Q: The target is a bacterial DUF6434 domain-containing protein: MNKDQKTSPENINWHSATLTRETPITESYKHTQNVRRFMKLQCGEHFKFNRDFMSWIKNGTPKTLGDVADQWLHQEMTNKK

The starting antibody Fv, with heavy (HC) and light (LC) chains each numbered sequentially, is: VH: QVQLQQSGSELVRPGASVKLSCKASGYTFTSYYMHWVKQRPGQGLEWIGTIITKFGFAYYDEKFKNKATLTVDTSSSTAFMQLSSLTSEDSAVYFCTRADRGSTGGADFAYWGQGTLVTVSA VL: QAVVTQESALTTSPGETVTLTCRSSTGADLENHLANWVQEKPDHFFTGLIGDTNNRLPGVPARFSGSLIGHKAALTITGAQTEDESVYFCALVSGPRAVFGGGTKLTVL

Structure prediction before any mutation:
């Protein structure tokens, strides 16, 4: 039986879990459509994963999805003007 | 409790600049973005911009990108908005209001400062 | 620039259900935007009601609910009360950016 709604931090179902800015980046993290949807709401419609950013997400620096969103916006602003 | 305390009313002359402040308390300042909003008498609300408090970078509505400058001082948990080259069109009440994106059911515009009246007159 | 449109005024009676709506001028799907509802009481007193389209904020009476109806965000007051007479603003949020609607003046007679 799949219980997508009630996962512990170590057992997040990245395809279906309810995501918040407080959701921890764990070793099970995956770049799913569920995560992409969340990030578009946080960052705007232009949000895109790229190879370098995806590597950074997994390198231990960001602790939560909120950290990921904030870093993307910071990089977007720095590159834009 | 979340509180946003704004600076007092300003009476200023055309062409001057003014810097408004918004001191936050009751939460971790850098965990939440801060919006600024304008309301002229008898008018609705206009979103001016939002600052990402952790990095000090701001996004502006196009109408305000040459009018308003948003900054923060994280050591005092205070957000600022500077309005430049003031005209009578800038006479309004200005609000800071917190983006609440760090919790379940996050809500922008949940918590508001009391507003700062800016009056531009010769 | 997108314009957010709300009814300018609505009238209801105590005990009735009334729905306020909020729409972007672009007609864009609201799945990419978060609707927020704010109440303005006299003397520029603003308080949040609904965030993330349907999330009622703490302390907000249960008669207030948010939803999507077609291509519009909606604020529904089920069993309106006289103290609900106010101006209600919608804001559509995408990323760090937002746009306010013009506000709906609700009269409860």
């Amino acid at each position: 039986m799949n219980k997508d709604q009630k996962t512990s931090p170590e057992n997040i179902n990245w395809h279906s879990a309810t995501l918040t800015r407080e959701t921890p980046i764990t070793e099970s993290y995956k770049h799913t459509q569920n995560v992409r949807r969340f990030m578009k709401l946080q960052c705007g419609e232009h949000f895109k994963f790229n190879r370098d950013f995806m590597s950074w997400i997994k390198n231990g620096t960001p602790k939560t999805l909120g950290d990921v969103a904030d870093q993307w916006l910071h990089q977007e602003m720095t590159n834009k003007k | 409790q979340v509180q946003l305390q704004q600076s007092g009313s300003e009476l200023v002359r055309p062409g001057a600049s003014v810097k408004l402040s918004c001191k936050a308390s009751g939460y971790t300042f850098t965990s939440y973005y801060m919006h600024w909003v304008k309301q002229r008498p008898g008018q609705g609300l206009e979103w001016i911009g939002t600052i990402i408090t952790k990095f000090g970078f701001a996004y502006y509505d196009e109408k305000f990108k040459n009018k308003a400058t948003l900054t923060v001082d994280t050591s005092s948990s205070t957000a600022f908005m500077q309005l430049s080259s003031l005209t009578s069109e800038d006479s309004a009440v200005y609000f800071c209001t917190r983006a609440d994106r760090g919790s379940t059911g996050g809500a922008d515009f949940a918590y508001w400062g009391q507003g700062t009246l800016v009056t531009v007159s010769a | 620039q997108a314009v957010v449109t709300q009814e300018s005024a609505l009238t209801t009676s105590p005990g009735e259900t009334v729905t306020l709506t909020c729409r972007s001028s672009t007609g864009a799907d609201l799945e990419n935007h978060l609707a927020n509802w704010v109440q303005e009481k006299p003397d520029h007193f603003f308080t949040g009601l609904i965030g993330d389209t349907n999330n009622r904020l703490p302390g907000v009476p249960a008669r207030f609910s948010g939803s999507l109806i077609g291509h519009k965000a909606a604020l529904t007051i089920t069993g309106a009360q006289t103290e609900d007479e106010s101006v209600y603003f919608c804001a559509l949020v995408s990323g760090p950016r937002a746009v306010f609607g013009g506000g709906t003046k609700l009269t409860v007679l």

A: Every structure here, and every call on whether binding rises, falls or holds, is computed rather than measured.

Q: Is the variant with HC A58K and LC S94G a stronger or weaker predicted binder than the starting design?

A: Weaker. HC position 58, in CDR-H2, only grazes target M77 either way. The CDR-L3 glycine loses serine's faint contact with target G44 and E45, and HC Y59 loses its hydrogen bond to target E76. Neither mutation can be blamed individually.

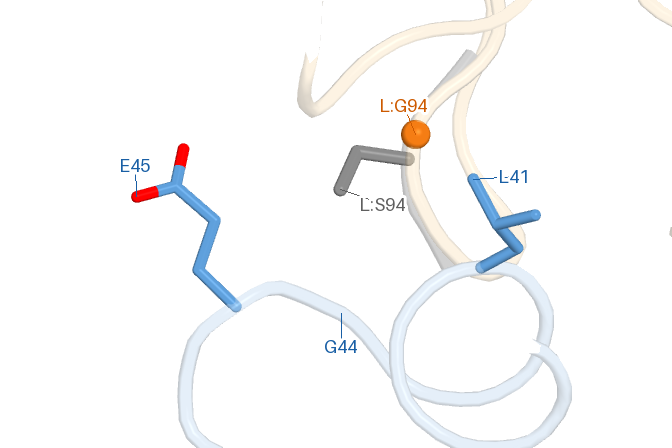
LC S94G near target L41, G44 and E45, with the old side chain gray, the new one orange and target residues blue. Each close-up shows one of several predicted models, with close polar atoms joined by dashes; the text follows the consensus of the predictions, so the two can differ.

Q: Does LC E31D reduce the predicted hold on the target?

A: No, the hold is about the same. Either acid in this CDR-L1 position merely brushes target L41. New hydrogen bonds elsewhere, from HC R101 to target Q42 and LC N32 to target E45, bring no evident benefit.

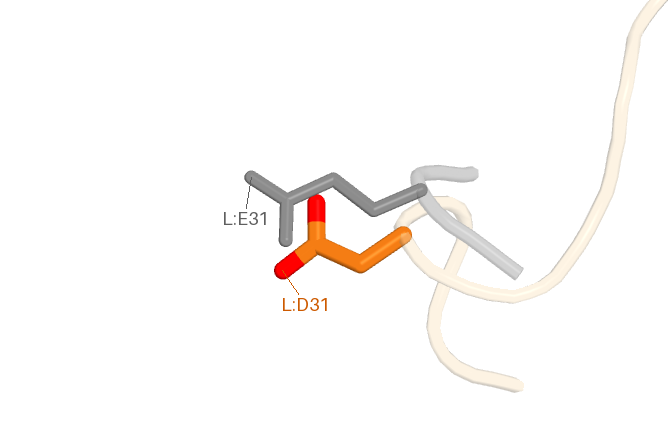
LC E31D, with no target residue close enough to draw.

Q: Would HC F55S, HC R101Y and LC S94F strengthen the modelled grip?

A: No, they weaken it greatly, and the complex cannot be placed reliably. HC F55 in CDR-H2 had rested against target D70 and H74, while the other two residues made only glancing contacts. Losing that ring is a plausible cause, though the added aromatics could also interfere.

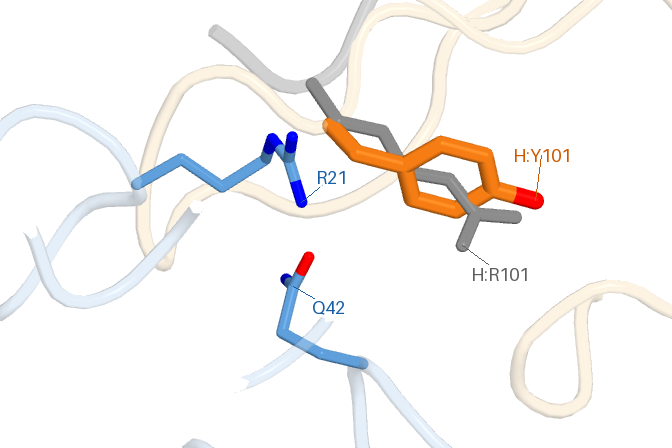
HC R101Y overlaid on the starting design's pose, near target R21 and Q42.

Q: What's the verdict on HC F57T, R101E and G105S?

A: Favourable: predicted binding improves, and this becomes the working design. In CDR-H2, threonine keeps the contact with target M77 and hydrogen-bonds to target H74, where phenylalanine only packed. In CDR-H3, the backbone of S105 bonds to target Q42. Replacing R101 removes a positive charge near target R21, which may help HC Y33 engage that arginine. The credit cannot be divided.

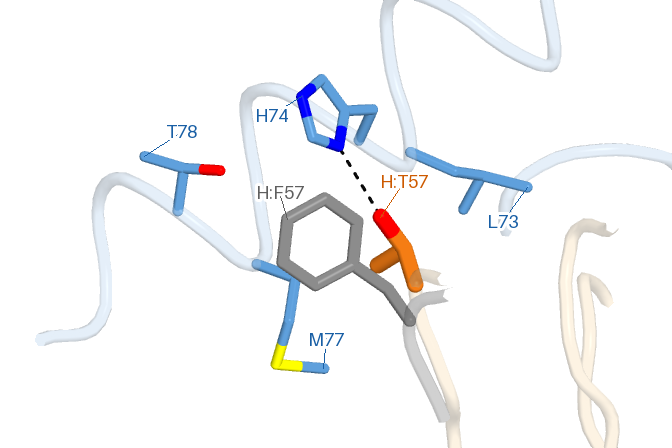
HC F57T beside target L73, H74, M77 and T78.

Q: Do HC Y32L, HC Y33N and LC G95M leave predicted affinity intact?

A: No, it drops. In CDR-H1, position 32 stays peripheral, while asparagine at 33 keeps the hydrogen bond to target D70 but loses the ring's packing and its bond to target R21. The CDR-L3 methionine meets target Q42, but glycine's backbone bond to target L41 disappears. HC Y59 also loses its hydrogen bonds, so several causes are possible.

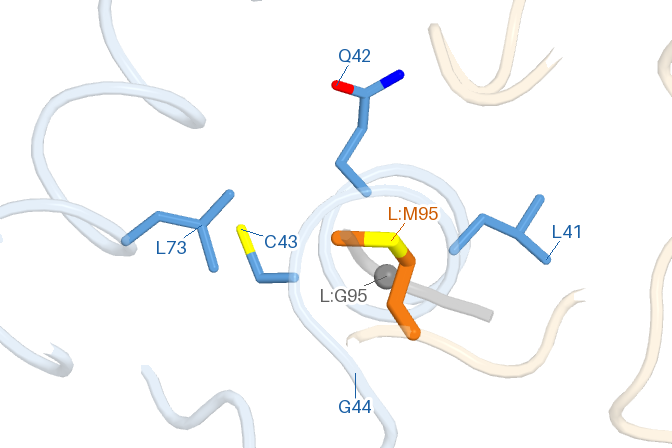
LC G95M among target L41, Q42, C43, G44 and L73.

Q: Is HC D108T favourable or unfavourable for binding?

A: Neither; it looks neutral in the prediction. This CDR-H3 position has no lasting contact with the target before or after.

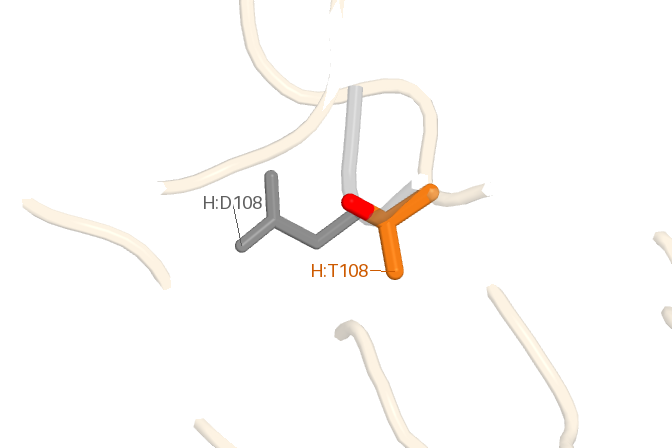
HC D108T, with no target residue within drawing range.

Q: Do HC F55E, LC E31D and LC S94P make a stronger or weaker predicted binder?

A: Much weaker, with no dependable binding arrangement. Glutamate replaces a ring lying on target D70, Q71 and H74, and might be repelled by D70. Proline could also distort CDR-L3. LC E31D, harmless alone earlier, is the least likely culprit.

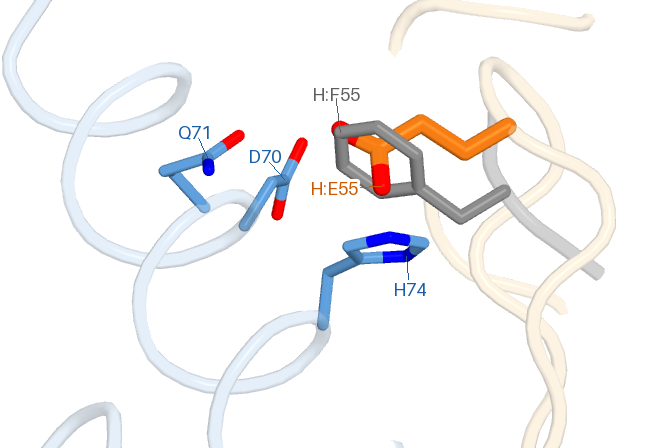
HC F55E with target D70, Q71 and H74.

Q: Do HC Y33H, LC N32G and LC R97H reduce the modelled hold?

A: No, it is essentially unaffected. Histidine at HC 33 keeps the bond to target D70, and neighbouring HC S31 and Y32 gain bonds to target R21 and E22, perhaps offsetting the lost tyrosine contacts. The CDR-L1 glycine gives up a bond to target E45. LC 97, in CDR-L3, has no stable contact either way.

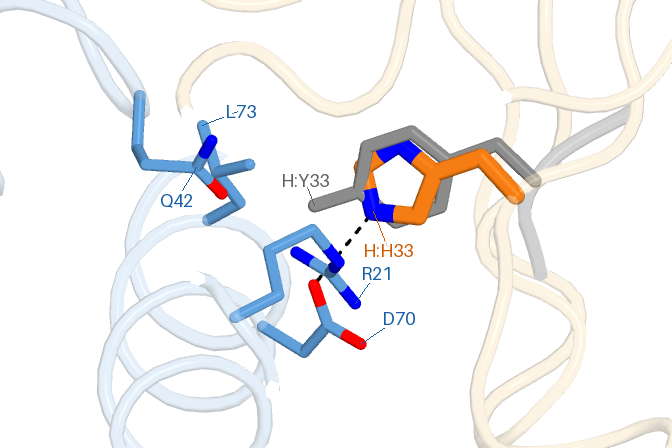
HC Y33H with target R21, Q42, D70 and L73.

Q: Would HC T104I strengthen the grip?

A: No, predicted binding stays roughly where it was. Threonine in CDR-H3 already leans on target F38. Isoleucine also reaches target L41, but the extra nonpolar contact brings no clear gain.

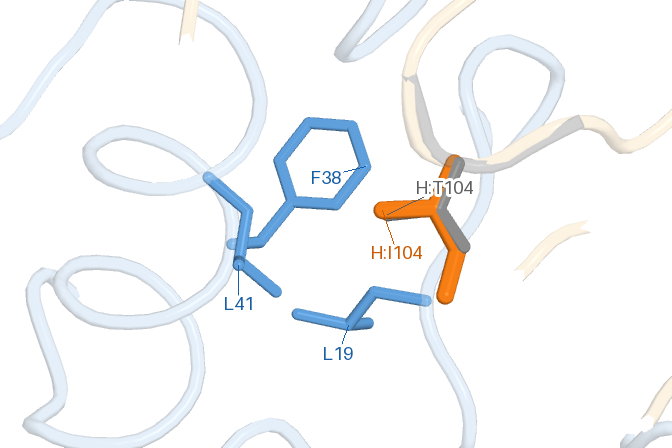
HC T104I near target L19, F38 and L41.

Q: What's the verdict on HC S31N, Y32A and T57E?

A: Unfavourable, with weaker predicted binding. Glutamate preserves the bond to target H74 and the contact with target M77. However, the CDR-H1 positions lose their light touch on target R21 and E22, and HC Y33, I52 and F55 each shed some packing. That diffuse loosening may be the cost.

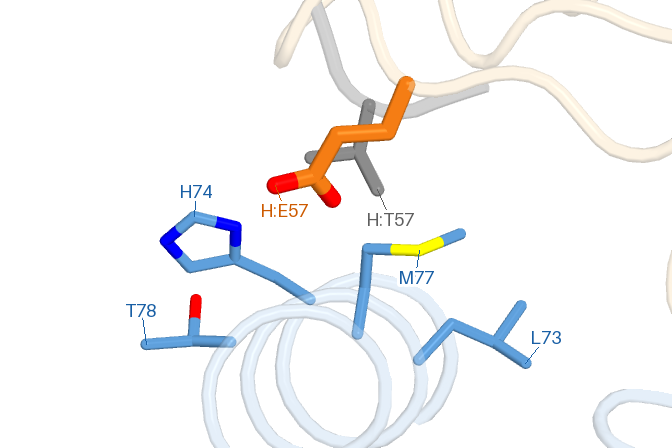
HC T57E beside target L73, H74, M77 and T78.

Q: Do HC F55Y, Y59K and E101L leave modelled affinity intact?

A: No, it falls, although tyrosine adds a bond to target Q71 and leucine engages target Q42. Lysine at 59, in CDR-H2, keeps only target M77, losing the packing on target L73 and the bonds to its backbone and to target E76. A charge may suit this nonpolar patch poorly, but the mutation is not isolated.

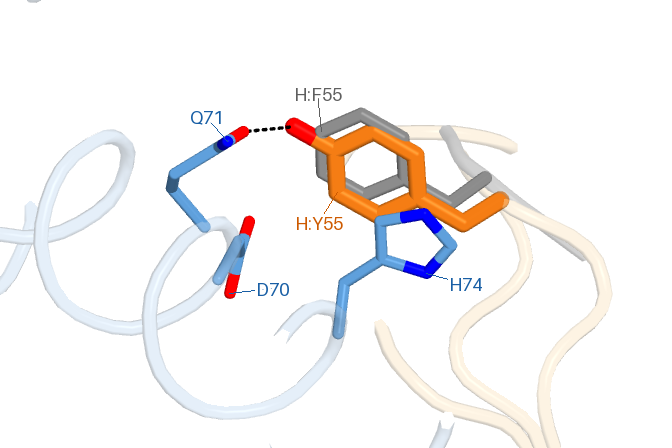
HC F55Y with target D70, Q71 and H74.

Q: Are HC Y59F, HC S105A and LC H33N favourable or unfavourable?

A: Neither; the prediction is neutral. Phenylalanine still covers target L73 and M77, suggesting that tyrosine's hydroxyl is dispensable. Alanine retains the bond to target Q42, which uses the backbone. The CDR-L1 change loses only a faint contact with target L41.

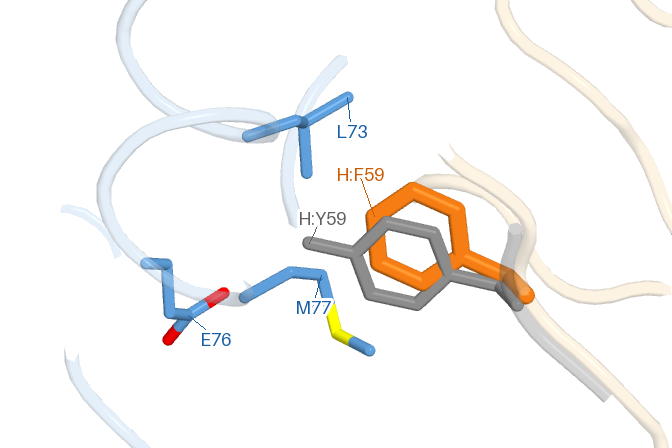
HC Y59F with target L73, E76 and M77.

Q: Is HC Y59H a stronger or weaker predicted binder than the working design?

A: About on par. Histidine still rests on target L73 and M77 and bonds to the L73 backbone. The bond to target E76 goes, as does HC Y33's hold on target R21, so neither seems essential.

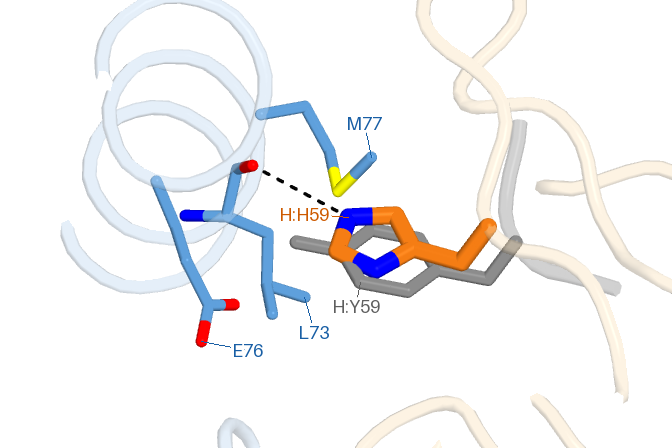
HC Y59H with target L73, E76 and M77.

Q: Do HC F55L, HC T57F and LC R97H reduce the hold?

A: Yes, the predicted hold is reduced. Leucine keeps target D70 and H74 but misses Q71. Restoring phenylalanine at 57 adds packing but forfeits the bond to target H74. LC 97 stays out of contact, so the CDR-H2 changes are the likelier causes.

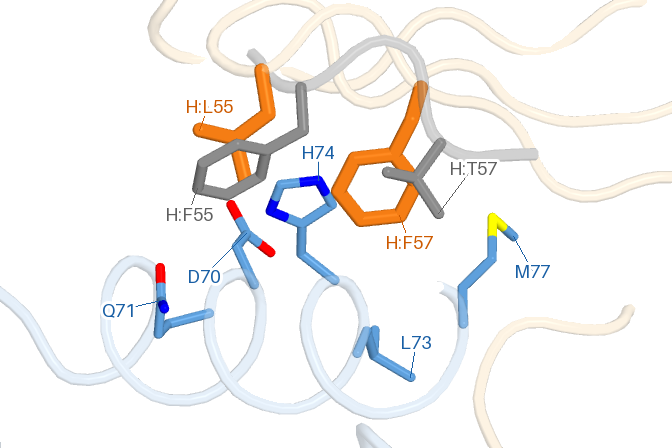
HC T57F and F55L with target D70, Q71, L73, H74 and M77.

Q: Would HC D108T with LC S94D strengthen the grip?

A: Yes, predicted binding strengthens, and both are carried forward. Where serine only skimmed the target, aspartate hydrogen-bonds to the backbone of target E45, despite the nearby like charge. Target L41 trades its backbone partner LC G95 for HC G106, and LC N32 releases target E45. Since HC D108T was neutral alone, LC S94D probably drives the gain.

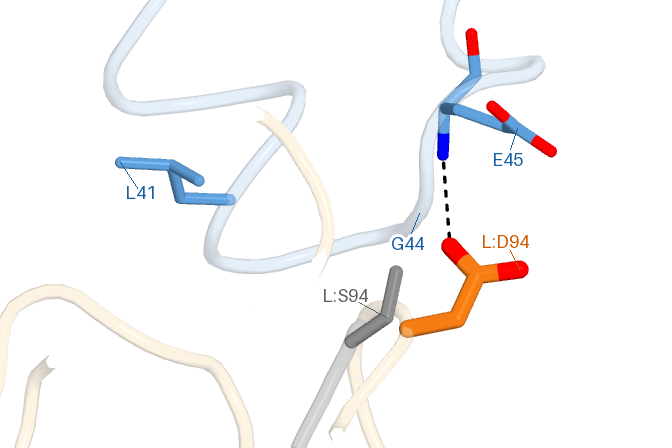
LC S94D near target L41, G44 and E45.

Q: What's the verdict on HC Y33H and T104G?

A: Neutral; predicted binding is about unchanged. Histidine keeps the bonds to target R21 and D70 without tyrosine's packing. Glycine loses target F38, and CDR-H3 loses backbone bonds to target L41 and Q42. HC Y32 gains a bond to target E22, but the contacts don't fully explain this tolerance.

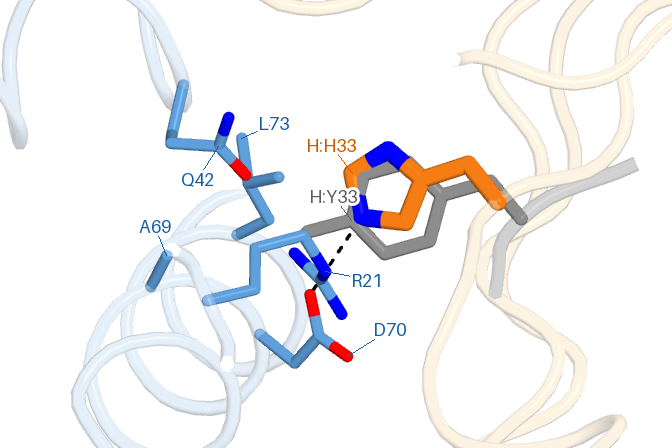
HC Y33H with target R21, Q42, A69, D70 and L73.

Q: Does HC Y59I leave predicted affinity intact?

A: It actually increases, so the mutation is kept. Isoleucine gives up tyrosine's hydrogen bonds but still sits against target L73 and M77. HC K54 gains a salt bridge to target D70, while CDR-H1 lets go of target R21. Since the rings tried here gave no gain, a compact, branched side chain may let CDR-H2 settle better.

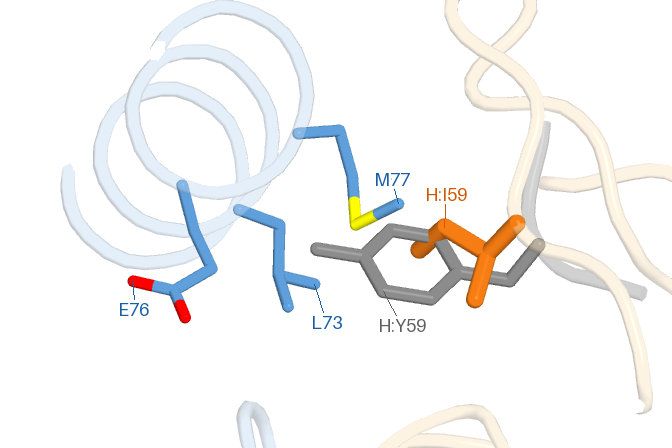
HC Y59I with target L73, E76 and M77.

Q: Which design comes out best overall?

A: This last one, predicted to bind far better than the start, with a confidently modelled interface. It carries HC F57T, Y59I, R101E, G105S and D108T, plus LC S94D: VH: QVQLQQSGSELVRPGASVKLSCKASGYTFTSYYMHWVKQRPGQGLEWIGTIITKFGTAIYDEKFKNKATLTVDTSSSTAFMQLSSLTSEDSAVYFCTRADEGSTSGATFAYWGQGTLVTVSA VL: QAVVTQESALTTSPGETVTLTCRSSTGADLENHLANWVQEKPDHFFTGLIGDTNNRLPGVPARFSGSLIGHKAALTITGAQTEDESVYFCALVDGPRAVFGGGTKLTVL

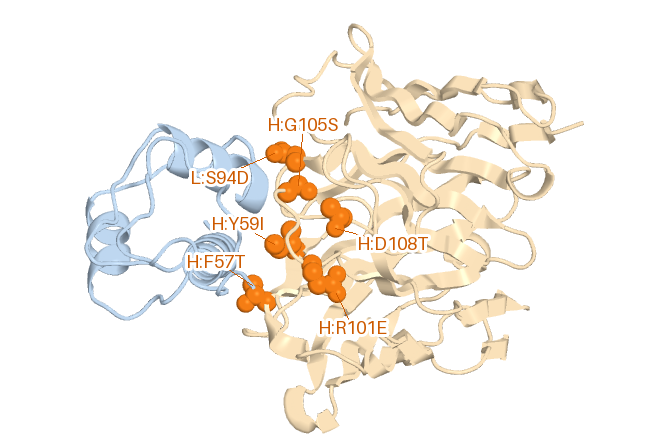
The final complex, with the target pale blue, the binder pale orange and side chains differing from the start as orange spheres.

Q: What does this target want from a binder?

A: The predictions favour close coverage of the helical target surface from D67 to M77, mainly by CDR-H2. That means lysine at HC 54 for target D67 and D70, phenylalanine at HC 55 against D70 and H74, and threonine at HC 57 bonding to H74. Nonpolar HC I52, HC I59 and LC P96 gather around target L73. At HC 33, tyrosine or histidine can bond to target D70.

Around target L41 to E45, they favour backbone hydrogen bonds, made by HC 104 to 106 and by aspartate at LC 94. LC L34 covers target L41, and LC H33 bonds to target E45. HC 104 tolerates very different side chains.

They argue against replacing HC F55, especially with serine or glutamate, against lysine at HC 59, and against glycine, phenylalanine or proline at LC 94, though all of those come only in combinations. Extra contacts alone do not ensure better predicted binding.